Interviewer: The target is a cytoplasmic protein from Galdieria, possibly one domain of it: MSQSDLILNIRLIKSFEYRNIKYLLLKNVSPSTTGKELKELIDNKIRSQPNLASFLNCAFDTIKVYTLSDQSFKDQSLVINFDHEDWIIGDSETLESKGVSNGAEISYFNMEQYQNFKKNPVTKW

The starting minibinder is: QHFSQAEEAERQEDLRDNIENLRYLQADLRVVLRDAGSPENRLHIRILRRNIRETRRAIRDALQ

Here is the predicted structure of the unmutated complex.
């Protein structure tokens, strides 16, 4: 039996205040993939797709689960969830260890920008 | 709507990024729809349609 490989909906957050989010769908992702490996997969996709060229210099460094699965309820009023700090995926942590399942949404962003937005989480639009 | 010059530049960059992303998402959807019956592709299509809807919303909001 295969590892029940995942489809993941990646939310590349260039800007929290301007809600500049691009969606990137990854297929055939092993649940045993680590946060470091996932960042490498995403970074490689960014480099290979012309429509993502403006995201090459965003200094993305942090991945955090937004929804655990395709079936999860999500809060549509937020560009990112501030609760669940334990949903930040460490470099050595696997997707399955964080409860990630098929159709999960995972945000990829710069931690400093995230922390700054948390202080005053008001979007420009 | 009134924005500073710096804010207007960010708005235009965001708008350009979203319009480009919308085009690619729609192209991806077109390809996946060629085999819409497979269970993997049904999930793929649902996610793409949601992403397209949210991207259109972002474009609409930026244009207000």
């Amino acid at each position: 039996m295969s590892q029940s490989d995942l489809i993941l909906n990646i939310r590349l957050i260039k800007s929290f205040e301007y809600r500049n989010i691009k969606y990137l769908l990854l297929k055939n992702v092993s649940p045993s993939t680590t946060g470091k490996e996932l960042k490498e997969l995403i970074d490689n996709k960014i480099r290979s797709q012309p429509n993502l060229a403006s995201f090459l210099n965003c200094a993305f460094d942090t991945i955090k689960v937004y929804t655990l699965s395709d079936q999860s309820f999500k809060d549509q009023s937020l560009v990112i969830n501030f609760d669940h700090e334990d949903w930040i995926i460490g470099d050595s942590e696997t997707l399955e260890s964080k409860g990630v399942s098929n159709g999960a949404e995972i945000s990829y962003f710069n931690m400093e920008q995230y922390q700054n937005f948390k202080k005053n989480p008001v979007t420009k639009w | 709507q009134h924005f500073s010059q710096a804010e207007e530049a960010e708005r235009q960059e965001d708008l350009r990024d979203n319009i480009e992303n919308l085009r690619y998402l729609q192209a991806d959807l077109r390809v996946v729809l060629r085999d819409a019956g497979s269970p993997e592709n049904r999930l793929h299509i649902r996610i793409l349609r949601r992403n397209i809807r949210e991207t259109r919303r972002a474009i609409r909001d930026a244009l207000q």

Designer: Every structure and binding outcome here is computed rather than measured.

Interviewer: What does N21D+N51R do to the binder?

Designer: It is expected to hurt. N51, on helix 2, hydrogen bonds to target N9; arginine loses that bond and reaches the backbone of target Y23. On helix 1, D21 stays against target K22 and bonds to target N51, but binder D17 loses its links to target K14 and N20. Either change could be responsible, so the start remains the working design.

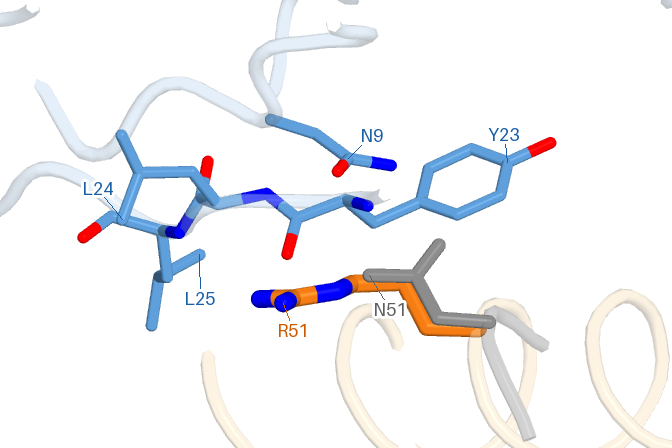
N51R near target N9, Y23, L24 and L25, with the old side chain gray, the new one orange and target residues blue. These views use one predicted model apiece and draw its polar contacts as dashes; the text follows the consensus of the predictions, so the two can differ.

Interviewer: And E10M+N51L?

Designer: This mutant is far less likely to bind, by the model. M10, on helix 1, rests against target Y18 as the glutamate does. L51 touches target N9 and Y23 but cannot hydrogen bond to N9. Both replacements of binder N51 lose that bond, suggesting it matters, though neither comes alone.

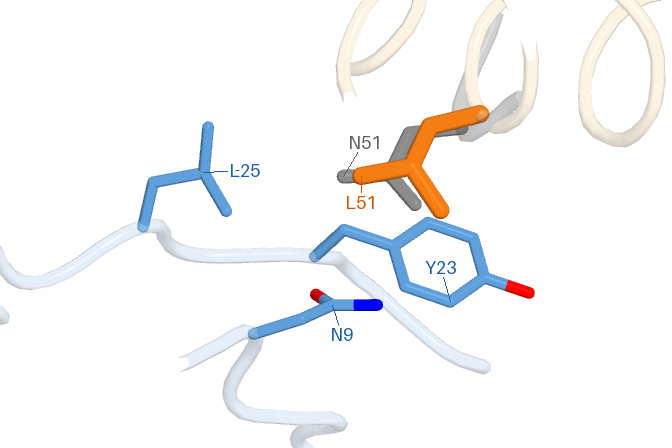
N51L beside target N9, Y23 and L25.

Interviewer: What about L43W+I47Y, both on helix 2?

Designer: They are expected to hurt. W43 gives up the leucine's contacts with target I7 and N102. Y47 leaves target L25 for F73 and E105 and bonds to the backbone of G103. The large rings may fit this patch less well than the smaller aliphatic side chains.

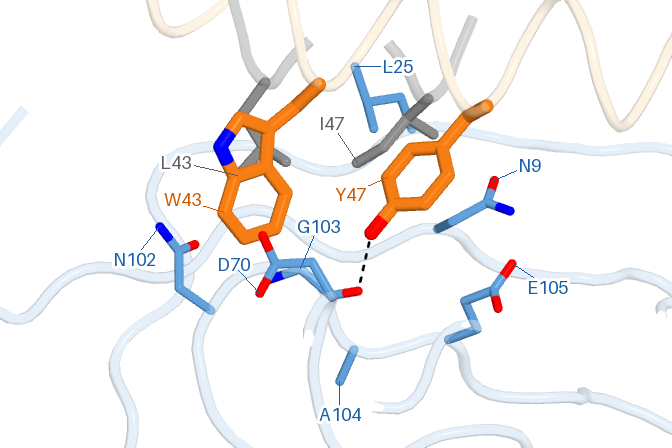
L43W and I47Y among target N9, L25, D70, N102, G103 and E105.

Interviewer: How does D17P+L43F fare?

Designer: Binding becomes far less likely, by the model. D17 forms a salt bridge with target K14 and hydrogen bonds to N20 and S54; proline only grazes the surface. F43 keeps the leucine's partners and adds target G103. I suspect the proline, which lacks a backbone NH and can distort helix 1.

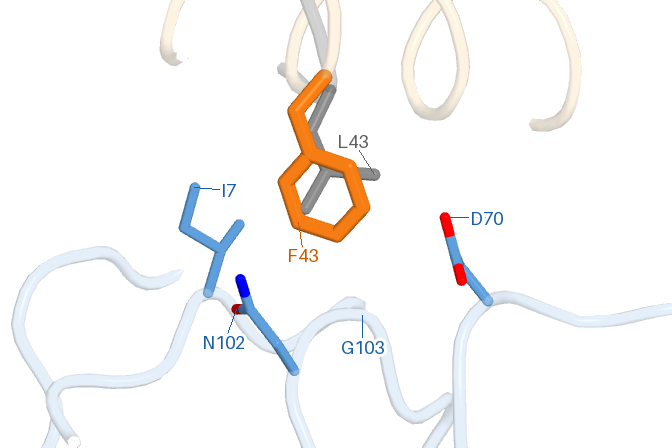
L43F with target I7, D70, N102 and G103.

Interviewer: What happens with Y24N+N41E?

Designer: The prediction hardly moves, and the working design stays. On helix 1, Y24 lies against target N51, whereas asparagine just brushes target K22. On helix 2, N41 scarcely reaches target K27, and glutamate finds no lasting partner. Neither original side chain looks essential.

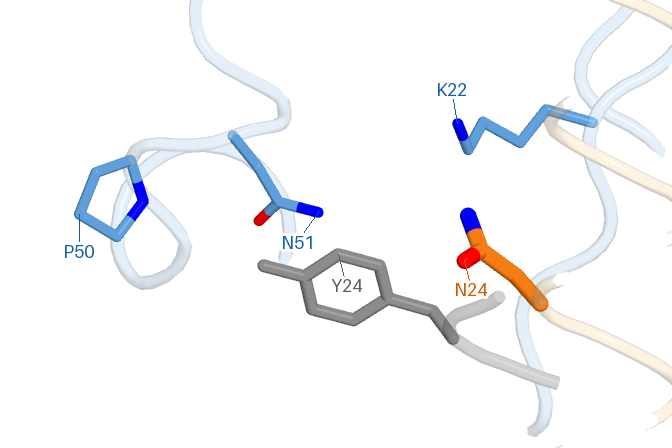
Y24N near target K22, P50 and N51.

Interviewer: And D28T+S38E?

Designer: The pair is expected to hurt. Neither position, 28 on helix 1 or 38 in the connecting loop, holds a steady target contact before or after. The contacts don't explain this result.

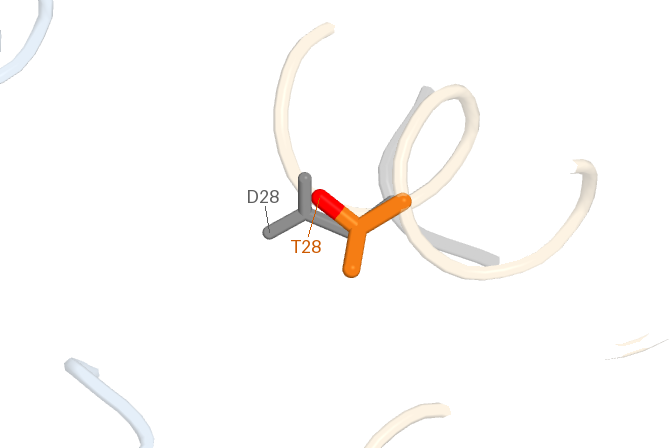
D28T, with no target residue close enough to draw.

Interviewer: What comes of E8T+D14S, both on helix 1?

Designer: They are expected to help greatly, and this mutant becomes the working design. D14 simply leans on target N20. Serine keeps that contact, hydrogen bonds to the backbone of target Y18 and nestles against Y18 and W125. Binder N18 also gains a bond to the backbone of target R19. A small, neutral hydroxyl probably suits this spot better than a carboxylate, which is costly to bury. Position 8 has no steady contact either way, but I can't exclude a contribution from it.

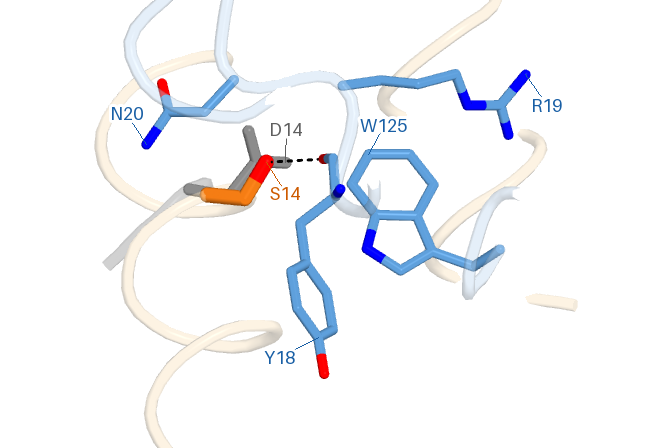
D14S among target Y18, R19, N20 and W125.

Interviewer: From there, what does D17Q+Y24L do?

Designer: It is about as likely to bind, by the model, and isn't kept. Q17 loses the salt bridge to target K14 and the bonds to N20 and S54, while L24 only skims target K22 and N51. Binder F3, E7 and R11 gain contact with target K124, which may compensate. The D17 network seems less essential than it looks.

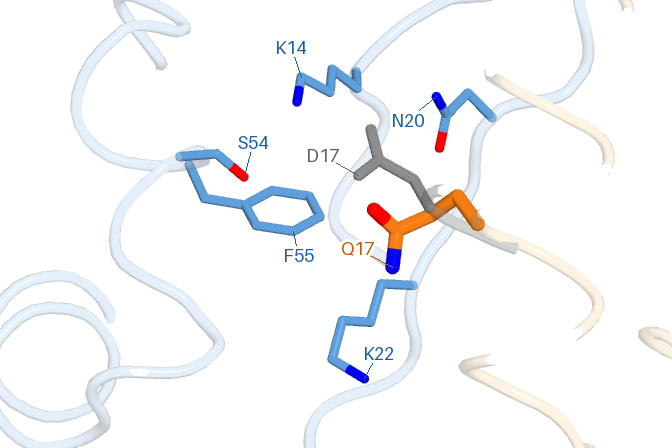
D17Q with target K14, N20, K22, S54 and F55.

Interviewer: How about E10K+R57L?

Designer: They are expected to make little difference, so neither carries forward. K10 still lies against target Y18 despite the reversed charge. On helix 2, R57 bonds to the backbone of target Q76; leucine gives that up for a faint touch on target R19, apparently at little cost.

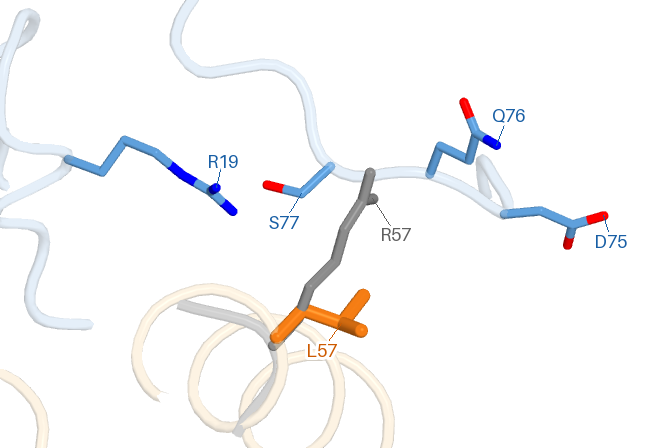
R57L near target R19, D75, Q76 and S77.

Interviewer: And E10D+R46H?

Designer: The predicted chance of binding is about the same, and the working design stands. D10 keeps the contact with target Y18. On helix 2, H46 loses the arginine's salt bridge with target D70 and finds no replacement, so that bridge appears dispensable.

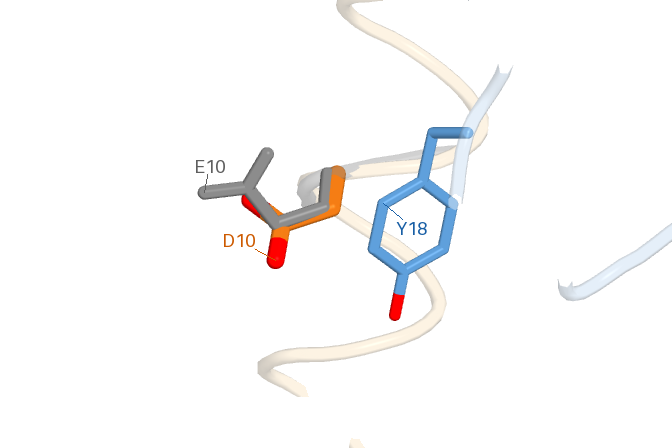
E10D beside target Y18.

Interviewer: What does E20Q+N41Y do?

Designer: It makes binding less likely, by the model. On helix 1, E20 forms a salt bridge with target K22 and touches target N51; glutamine offers only a hydrogen bond to K22. Y41, like the asparagine, hardly reaches target K27. The binder's bridges from D17 to target K14 and E40 to target K27 also disappear. Weaker charge pairing is a plausible cause.

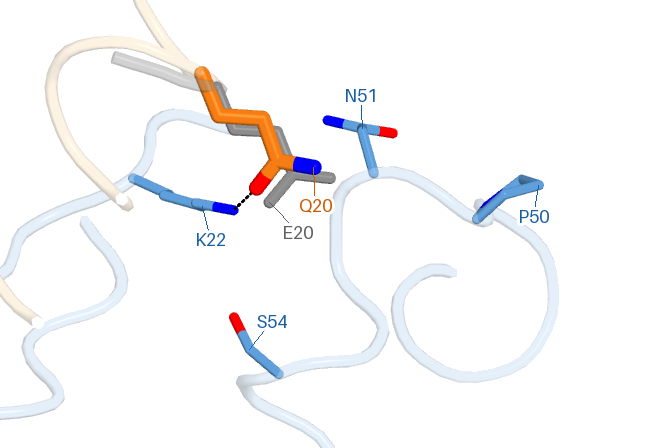
E20Q near target K22, P50, N51 and S54.

Interviewer: What about S14N+N21D?

Designer: That is expected to hurt badly. N14 keeps the bond to the backbone of target Y18, but loses serine's close fit against Y18 and W125. D21 loses the asparagine's bond to the backbone of target I21. Position 14 may have little room, and aspartate at 21 cannot donate a hydrogen bond as an amide can.

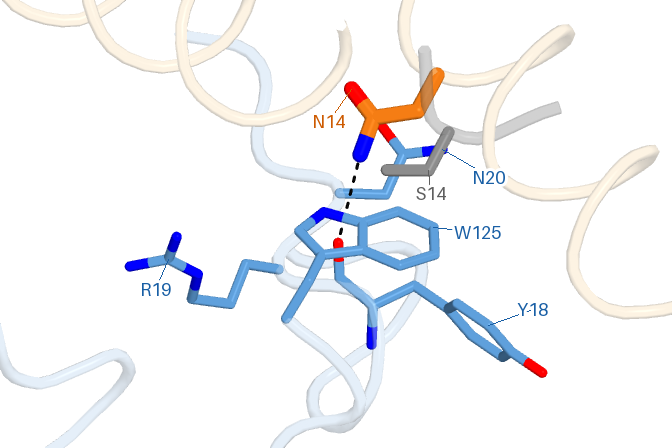
S14N with target Y18, R19, N20 and W125.

Interviewer: And L48A+A62G, both on helix 2?

Designer: This mutant is more likely to bind, by the model, and becomes the working design. Position 48 has no steady target contact before or after, and G62 has less contact with target W125 than alanine. The gains lie elsewhere: binder L15 meets target W125, and F3 and E7 settle against target K124. Trimming side chains may let the target's tail sit better, though neither change can be credited alone.

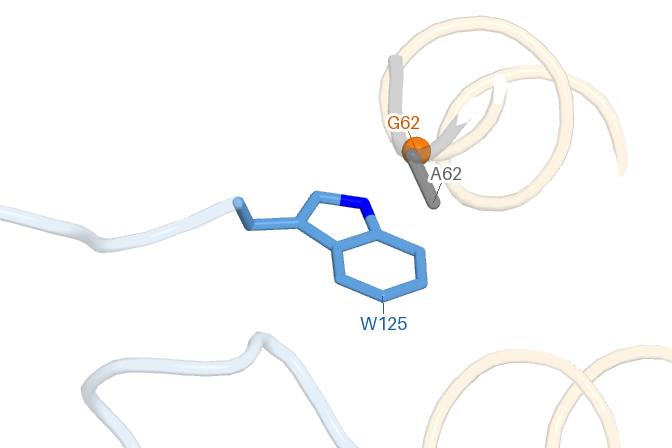
A62G beside target W125.

Interviewer: How does N21V+N41H fare?

Designer: It is expected to hurt a great deal, and the binder adopts a different pose. N21 bonds to the backbone of target I21 and Y23. Valine cannot, and ends up against target Y23 and L25. H41 has no lasting contact. Since position 41 is peripheral, I suspect the lost amide, which may hold helix 1 in register along the target strand.

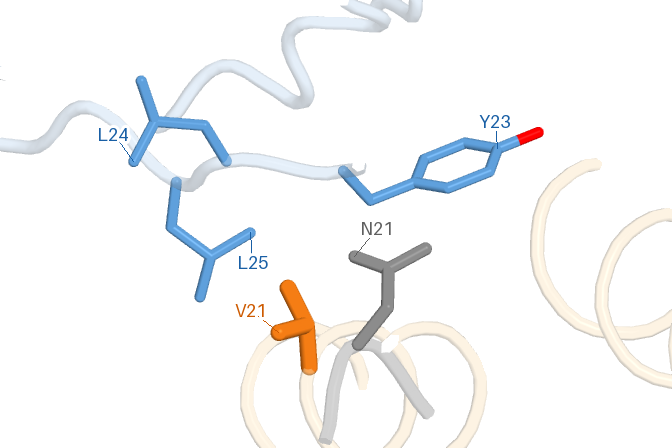
N21V near target Y23, L24 and L25, with the old binder laid onto the new pose.

Interviewer: What happens with E10A+E40R?

Designer: Binding is about as likely as before, by the model, and the mutant is set aside. Even alanine at 10 touches target Y18. On helix 2, E40 contacts target I7 and forms a salt bridge with K27; arginine trades those for a hydrogen bond to target N28, seemingly an even exchange.

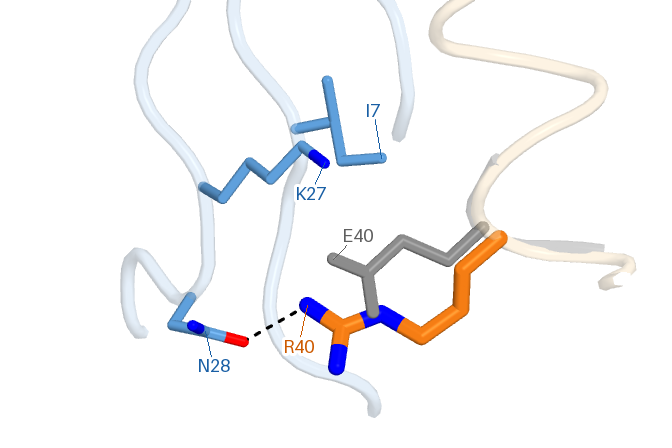
E40R near target I7, K27 and N28.

Interviewer: And D17E+A58P?

Designer: They are expected to hurt. E17 preserves the aspartate's links to target K14, N20 and S54, losing only the contact with F55. On helix 2, P58 still touches target R19 but loses alanine's backbone hydrogen bond to target W125. With even glutamine tolerated at 17, the proline is the likelier cause.

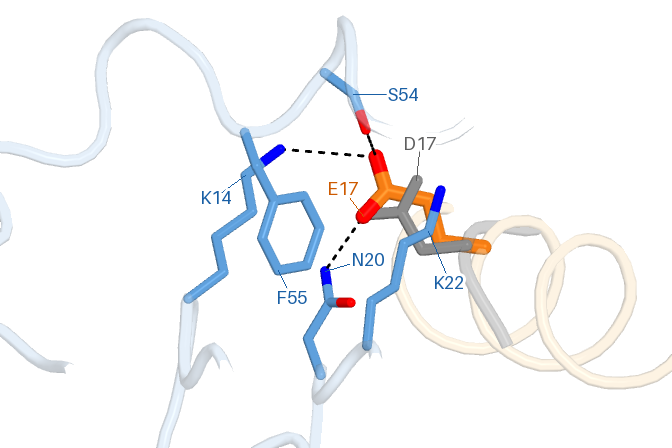
D17E with target K14, N20, K22, S54 and F55.

Interviewer: What does R11Q+I47R do?

Designer: The mutant is much less likely to bind, by the model. On helix 1, Q11 stays against target Y18 and W125 but loses the bond to the backbone of K124, and binder F3 and E7 let go of K124 too. R47 gains a salt bridge with target E105 but, like tyrosine, abandons target L25. Losing either the hold on the tail or that hydrophobic contact could explain it.

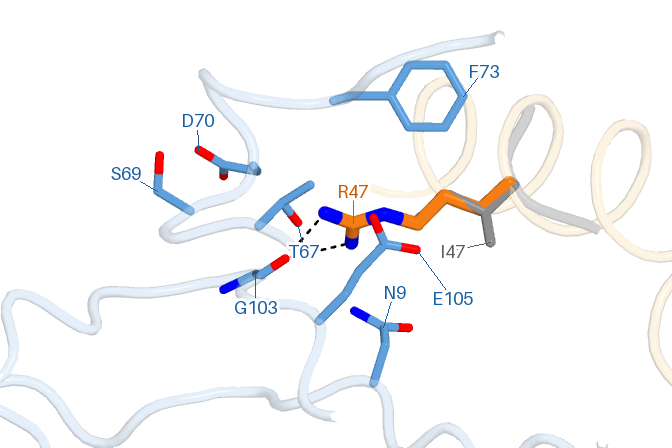
I47R near target N9, D70, F73, G103 and E105, with the old binder laid onto the new pose.

Interviewer: And E20V+Y24F?

Designer: A large loss in predicted binding: the pair is expected to hurt severely. V20 loses the salt bridge with target K22, while F24 touches target N51 as tyrosine does. Position 24 tolerates more drastic replacements, and both mutants that remove the charge at 20 fare worse, so I suspect the valine, which also favors helices less than glutamate.

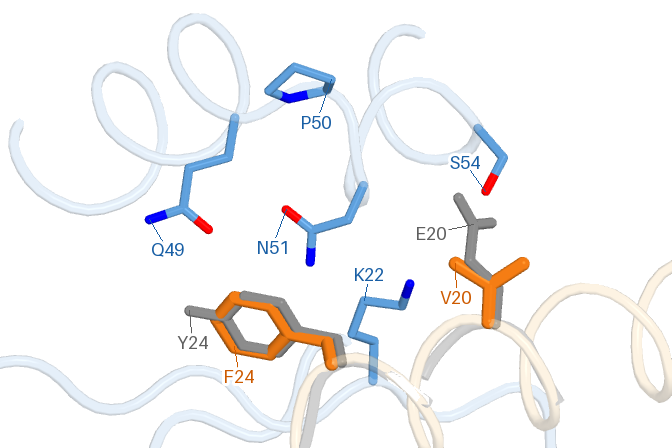
E20V and Y24F near target K22, Q49, P50, N51 and S54.

Interviewer: Which design is best overall?

Designer: The one carrying E8T+D14S+L48A+A62G. It is far more likely to bind than the start, by the model, and its predicted interface is confident. Its sequence is: QHFSQAETAERQESLRDNIENLRYLQADLRVVLRDAGSPENRLHIRIARRNIRETRRAIRDGLQ

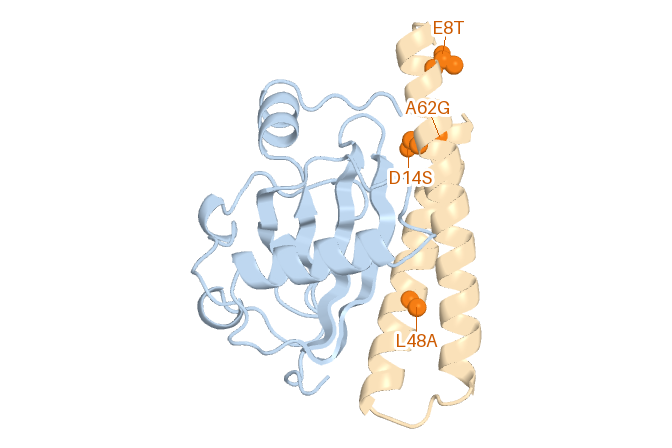
The final complex, target pale blue and binder pale orange, with side chains that differ from the start as orange spheres.

Interviewer: What does this target want from a binder?

Designer: The changes come in pairs, so single positions are inferences. On helix 1, the predictions favor a small hydroxyl at 14 against target Y18, N20 and W125, an acid at 20 facing target K22, and an amide at 21 bonding to the target backbone. They also favor keeping R11 by the target's tail, K124 and W125. D17 is well connected, though glutamine can stand in.

On helix 2, they favor aliphatic side chains at 43 and 47, against target I7 and L25 respectively, asparagine at 51 for target N9, and small residues at 48 and 62. Binder positions 10, 24, 40, 46 and 57 tolerate at least some substitutions.

They disfavor proline within the helices, aromatic rings at 43 or 47, arginine at 47, anything larger than serine at 14, and hydrophobic replacements for the polar residues at 20, 21 and 51.